Client: What is the starting design, and how does it sit?

The target is an acetyltransferase from the Terrabacteria group: MLYLKELNIEDSLKEYEFLTTIKTENGFYNAYESINYNHFIHTVIPERMDASKGIVKESTHVPDTYFFLWKDETIIGLFKVRHHLNDILRIGAGHIGYAILKTHRSKGYAKEGLRLAIEKLKNIPSFEGDEIYLSCLKSNIPSFKTMLANGGYIHHEDTETYYVRIPVKK

The 77-residue minibinder starts as: MELDVRVLRLARVIRVPPDDDDDEELYIYEVEVNGRRYFLFVVYRGDEIIEAELGLDENDGNDVDIDNVDEVAAVVQ

The predicted pose of the binder on its target:
């Protein structure tokens, strides 16, 4: 059974193990890949919970929520969901960034995970507009296919990147 | 200590197609701030900076919390 669960203190050991396993790669940045556990539970989790409630340190940062993708009792992925866009995100990275554990890729989990993340974002009150903005490296074929399978289209591209939009209906 | 900022290169420019009103472009510079490397994300409207952030990866600017981003961005104004 696949489901999304917001980062929380009760699952901190599994969340920590996932975050210290996943690498920054393929257009996904992992800010926590070298974190120690005490810092995670005493600083990062409170900061992430604040960010999910709209309490952010910088006026240029947007509220965002970390949703872990669970398969049964195991965390297999992470979806970073920005509640709305600033101009940098609108032109660049967009609403949702995600990564799936290497051992669980190519099994349709990213497609279902992205579908679930889109539903989460649609229900966030500060989310505006009728499209979800995404981007992916052209070389990241699995990510591109996942976005297309969720109804995405190429809005524009540069040399290295597709800028994808997914129409949504409230 | 004083803030020491060097622009190392312009890594990327992202332009949205002109069917909309406009003129916003995202420039991504690789910079060095006090000996550490960052990517500086700057949105220009014409010659005016309207938004700036620092990041550790050229694909995502929302992950670095540095209090003096505006001072860093001033070097490319």

Consultant: Every structure and outcome here is computed, so however believable, none is a measurement. Binder strand residues I14, L26, F41 and V43 cover the target's helical I88 and I91. Binder E24 pairs with target R90, while a binder loop reaches target Y29 and, through D60, target K80 and R82.

Client: What does R12K+P17N+E24Y do?

Consultant: It is predicted to bind far more weakly, with no reliable placement. In the parent, strand residue R12 grazes target D158, loop residue P17 rests on target H156, and strand residue E24 pairs with target R90. Losing that charge pair may matter, but the mutations cannot be separated.

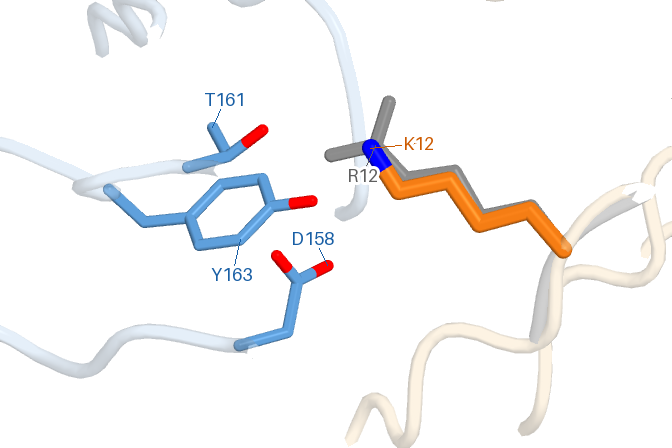
R12K overlaid on the parent's pose near target D158, T161 and Y163, with the old side chain gray, the new orange and target residues blue. Each close-up shows one of several predicted models, with close polar atoms joined by dashes; only those that persist from model to model count as bonds in the text.

Client: And E24I+E25L+L56M?

Consultant: This mutant is predicted to impair binding severely, and its pose is uncertain. Two strand acids become hydrophobic, again removing target R90's partner, while methionine replaces the loop leucine against target Y29.

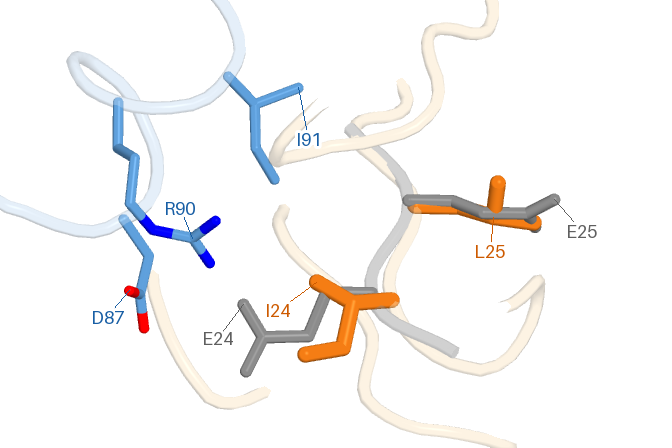
E24I+E25L overlaid on the parent's pose beside target D87, R90 and I91.

Client: What about L26I+I50K+A52Y?

Consultant: These strand mutations are predicted to destabilize the complex greatly, leaving no trustworthy pose. L26 lies against target I88 and I91, while I50 and A52 only skim that helix. Altered branching or tyrosine's bulk might spoil the fit.

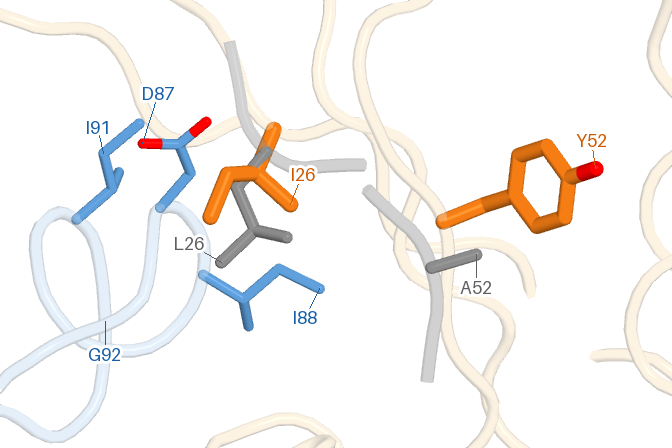
L26I+A52Y with target D87, I88, I91 and G92.

Client: How does E51R+D60E+D65E fare?

Consultant: It is predicted to bind more tightly and becomes the parent. On the fourth strand, R51 gives up hydrogen bonds to target N86 and D87 but removes a likely repulsion from D87. In the loop, the longer E60 keeps both salt bridges and reaches target Y29, while E65 still faces acidic target E58.

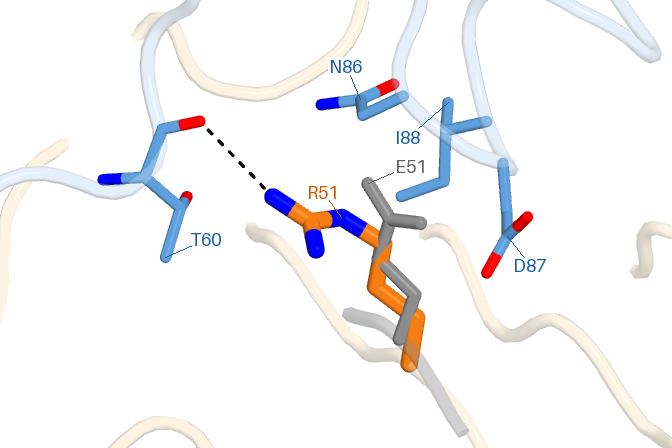
E51R with target T60, N86, D87 and I88.

Client: And R51M+N62L+E65H?

Consultant: The mutant is predicted to bind much more weakly and finds no dependable placement. It replaces R51 against target N86 and I88, loop residue N62 against target H61, and E65 beside target E58. Any of them could be responsible.

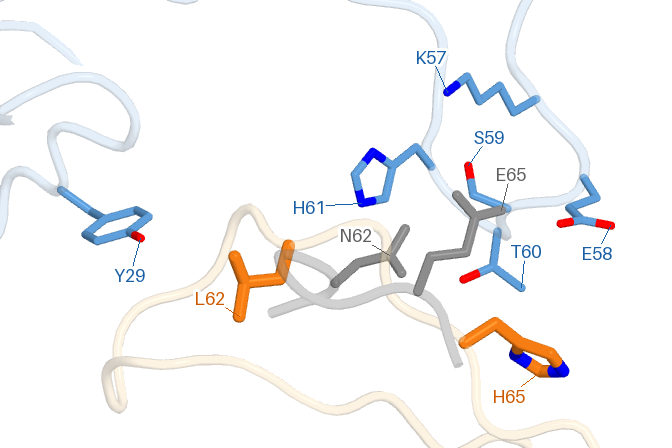
N62L+E65H overlaid on the parent's pose near target Y29, K57, E58 and H61.

Client: What happens with D57H+E60D+N62G?

Consultant: Predicted binding is about the same, so the parent stays. Within the loop, H57 adds contact with target T24, D60 keeps the salt bridges, and G62 loses a backbone hydrogen bond to target H61. Either acid seems workable at position 60.

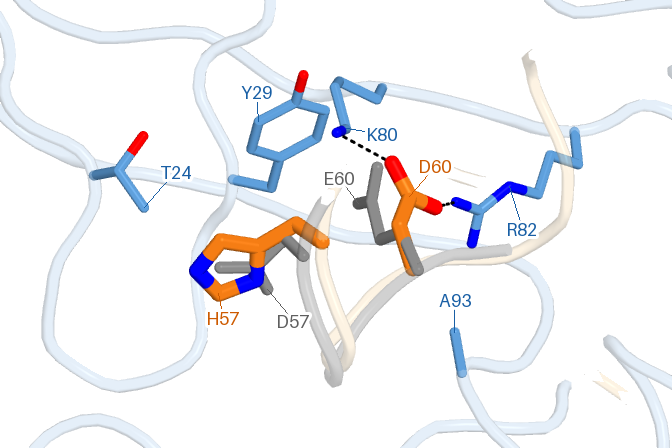
D57H+E60D with target T24, Y29, K80 and R82.

Client: And Y44R+G61P+D70E?

Consultant: This is predicted to improve binding and is carried forward. Where glycine made no lasting contact, P61 meets target I88 and L89, and its ring may stiffen the loop. Binder N59 gains hydrogen bonds to target G27 and R82. Strand position 44 and helix position 70 stay clear of the target, making proline the likeliest contributor, though unproven.

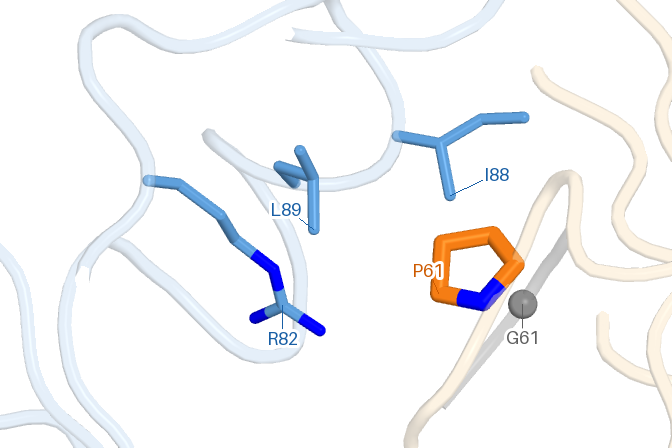
G61P with target R82, I88 and L89.

Client: What does R12K+E53D do?

Consultant: The pair is predicted to stabilize the complex and joins the parent. K12 keeps arginine's hydrogen bonds to target T161 and Y163 and adds a salt bridge to target D158. The shorter strand residue D53 loses its bond to target N86 but still touches target I88. So R12K, part of an earlier setback, is acceptable in this setting.

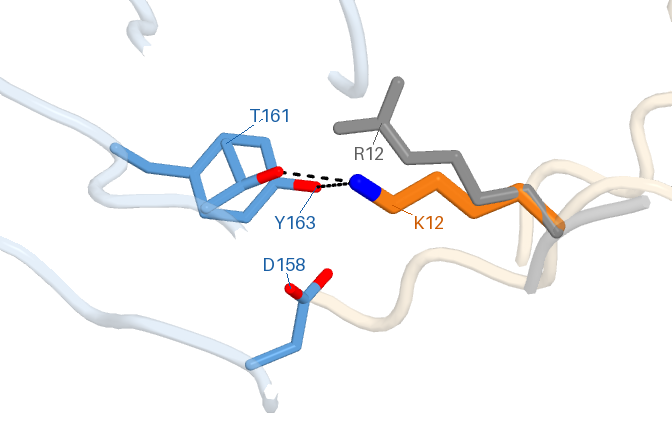
R12K with target D158, T161 and Y163.

Client: How about R51A+L56D+D63F?

Consultant: It is predicted to bind more tightly, giving a new parent. Loop residue D63 had no lasting contact, whereas F63 nestles against target H61, I88 and L89, plausibly extending the hydrophobic interface. D56 hydrogen-bonds to target Y29, and A51 gives up most of arginine's contacts. Elsewhere, binder D53 gains a hydrogen bond to target H61, while binder N59 loses its hydrogen bonds.

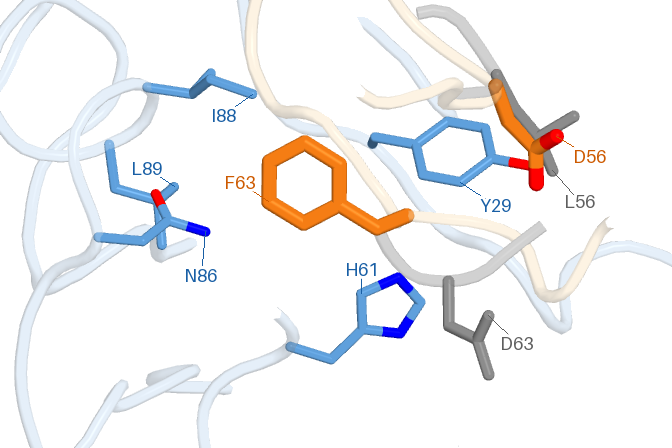
L56D+D63F near target Y29, H61, I88 and L89, with the old binder overlaid on the new pose.

Client: And D57H alone?

Consultant: It is predicted to leave binding essentially unchanged and is not kept. Both side chains lie against target Y29, suggesting that this contact needs no negative charge.

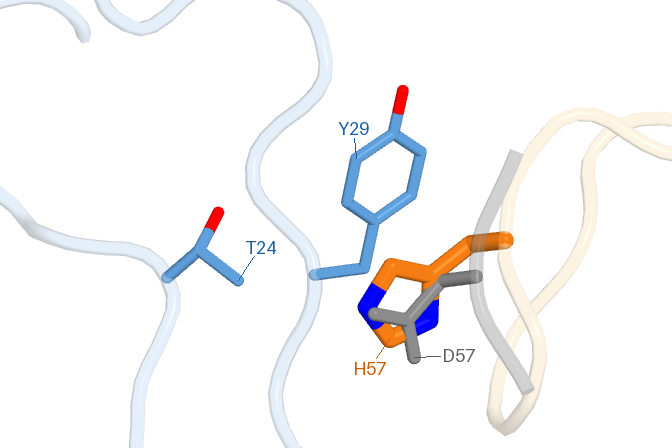
D57H with target T24 and Y29.

Client: What of E24A+D57E+F63M?

Consultant: This mutant is predicted to impair binding sharply. A24 loses the salt bridge to target R90, although binder D22 takes it up. E57 still meets target Y29, but M63 only brushes target H61 and I88. Losing the aromatic ring is a plausible cause, though not isolated.

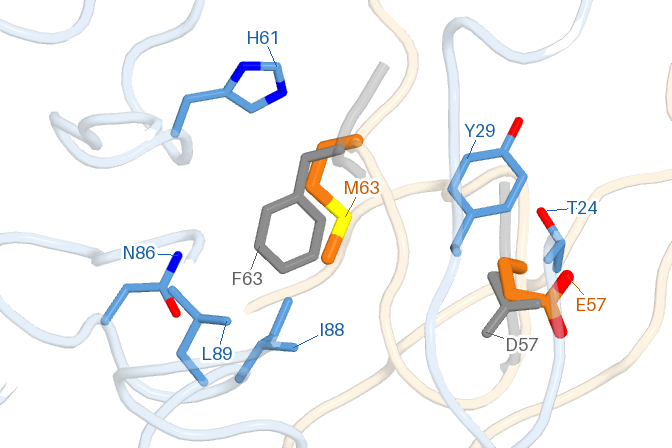
D57E+F63M with target Y29, H61, I88 and L89.

Client: And N59Y?

Consultant: It is predicted to destabilize the complex greatly. The loop asparagine sits lightly near target G27, A93 and L137. Tyrosine instead meets target Y32, and the binder shifts, losing its links from K12 to target D158, V16 to target I91 and D53 to target H61. The ring probably cannot fit in the original pose.

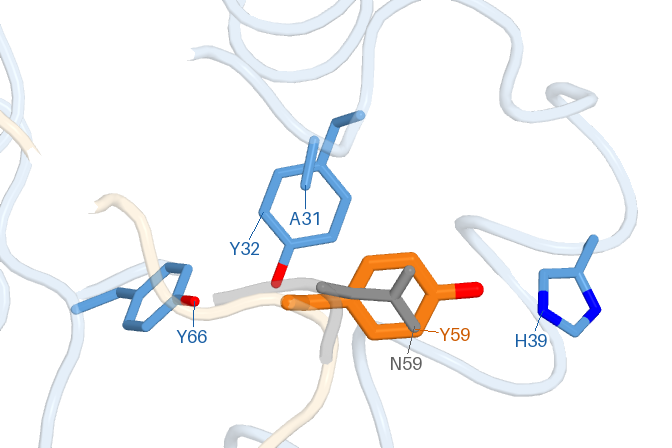
N59Y near target A31, Y32, H39 and Y66, with the old binder overlaid on the new pose.

Client: What does E25Q+N59D+V64F do?

Consultant: It is predicted to bind far more weakly. Strand position 25 and loop positions 59 and 64 only graze the target, before and after, so the contacts do not explain the drop.

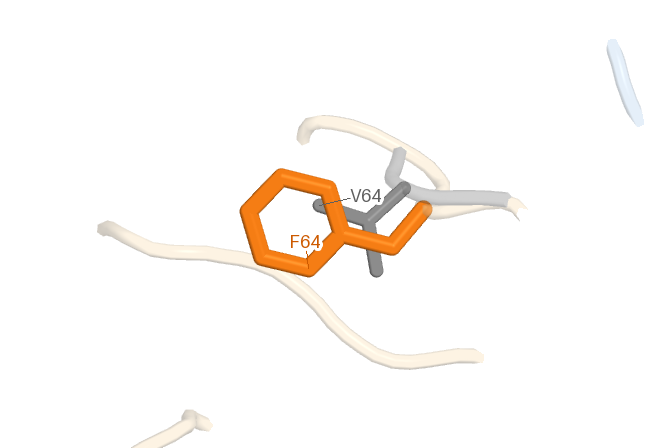
V64F, with no target residue close enough to draw.

Client: And V43A+A51N+E60N?

Consultant: The mutant is predicted to impair binding heavily, with no credible pose. Alanine shrinks strand residue V43, which covers target D87, I88 and I91, and N60 lacks the charge to pair with target K80. Either loss could be costly, and A51N, near target D87, may contribute.

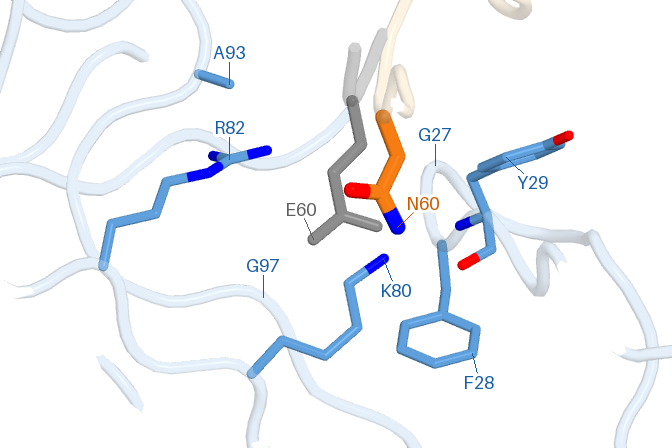
E60N overlaid on the parent's pose near target Y29, K80 and R82.

Client: How does D56A fare?

Consultant: It is predicted to stabilize the complex and is kept. Alanine loses the hydrogen bond to target Y29 but stays against it, while binder E60 regains side-on contact with that tyrosine. The bond may not have repaid the cost of partly burying an acid.

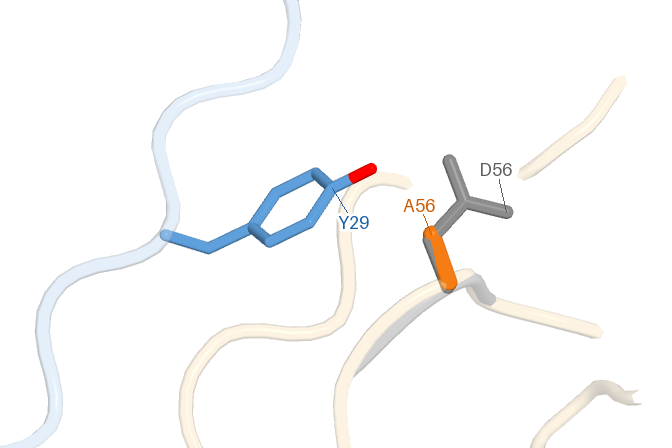
D56A with target Y29.

Client: Which design is best overall?

Consultant: The D56A mutant, predicted to bind far more tightly than the start: MELDVRVLRLAKVIRVPPDDDDDEELYIYEVEVNGRRYFLFVVRRGDEIIAADLGADENEPNFVEIDNVEEVAAVVQ

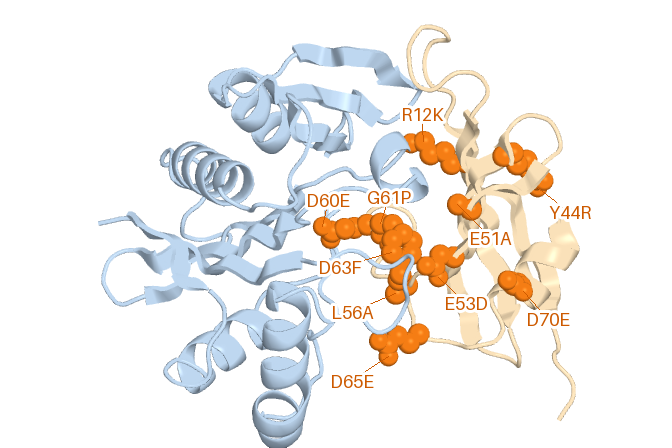
The final complex, with the target pale blue, the binder pale orange and side chains that differ from the start as orange spheres.

Client: So what does this target want?

Consultant: The predictions favor hydrophobic cover for target I88, L89 and I91, supplied by binder I14, V16, L26, F41, V43, P61 and F63. Around it they favor complementary charges: binder K12 facing target D158 and E160, E24 facing target R90, and an acid at 60 facing target K80. Against target Y29, alanine at binder position 56 is preferred to aspartate, while 57 accepts aspartate or histidine.

They disfavor a bulky tyrosine at binder position 59. Less certainly, since these mutations only came in groups, they argue against an acid at 51 beside target D87, shrinking V43, replacing F63, or removing the charge at 24 or 60.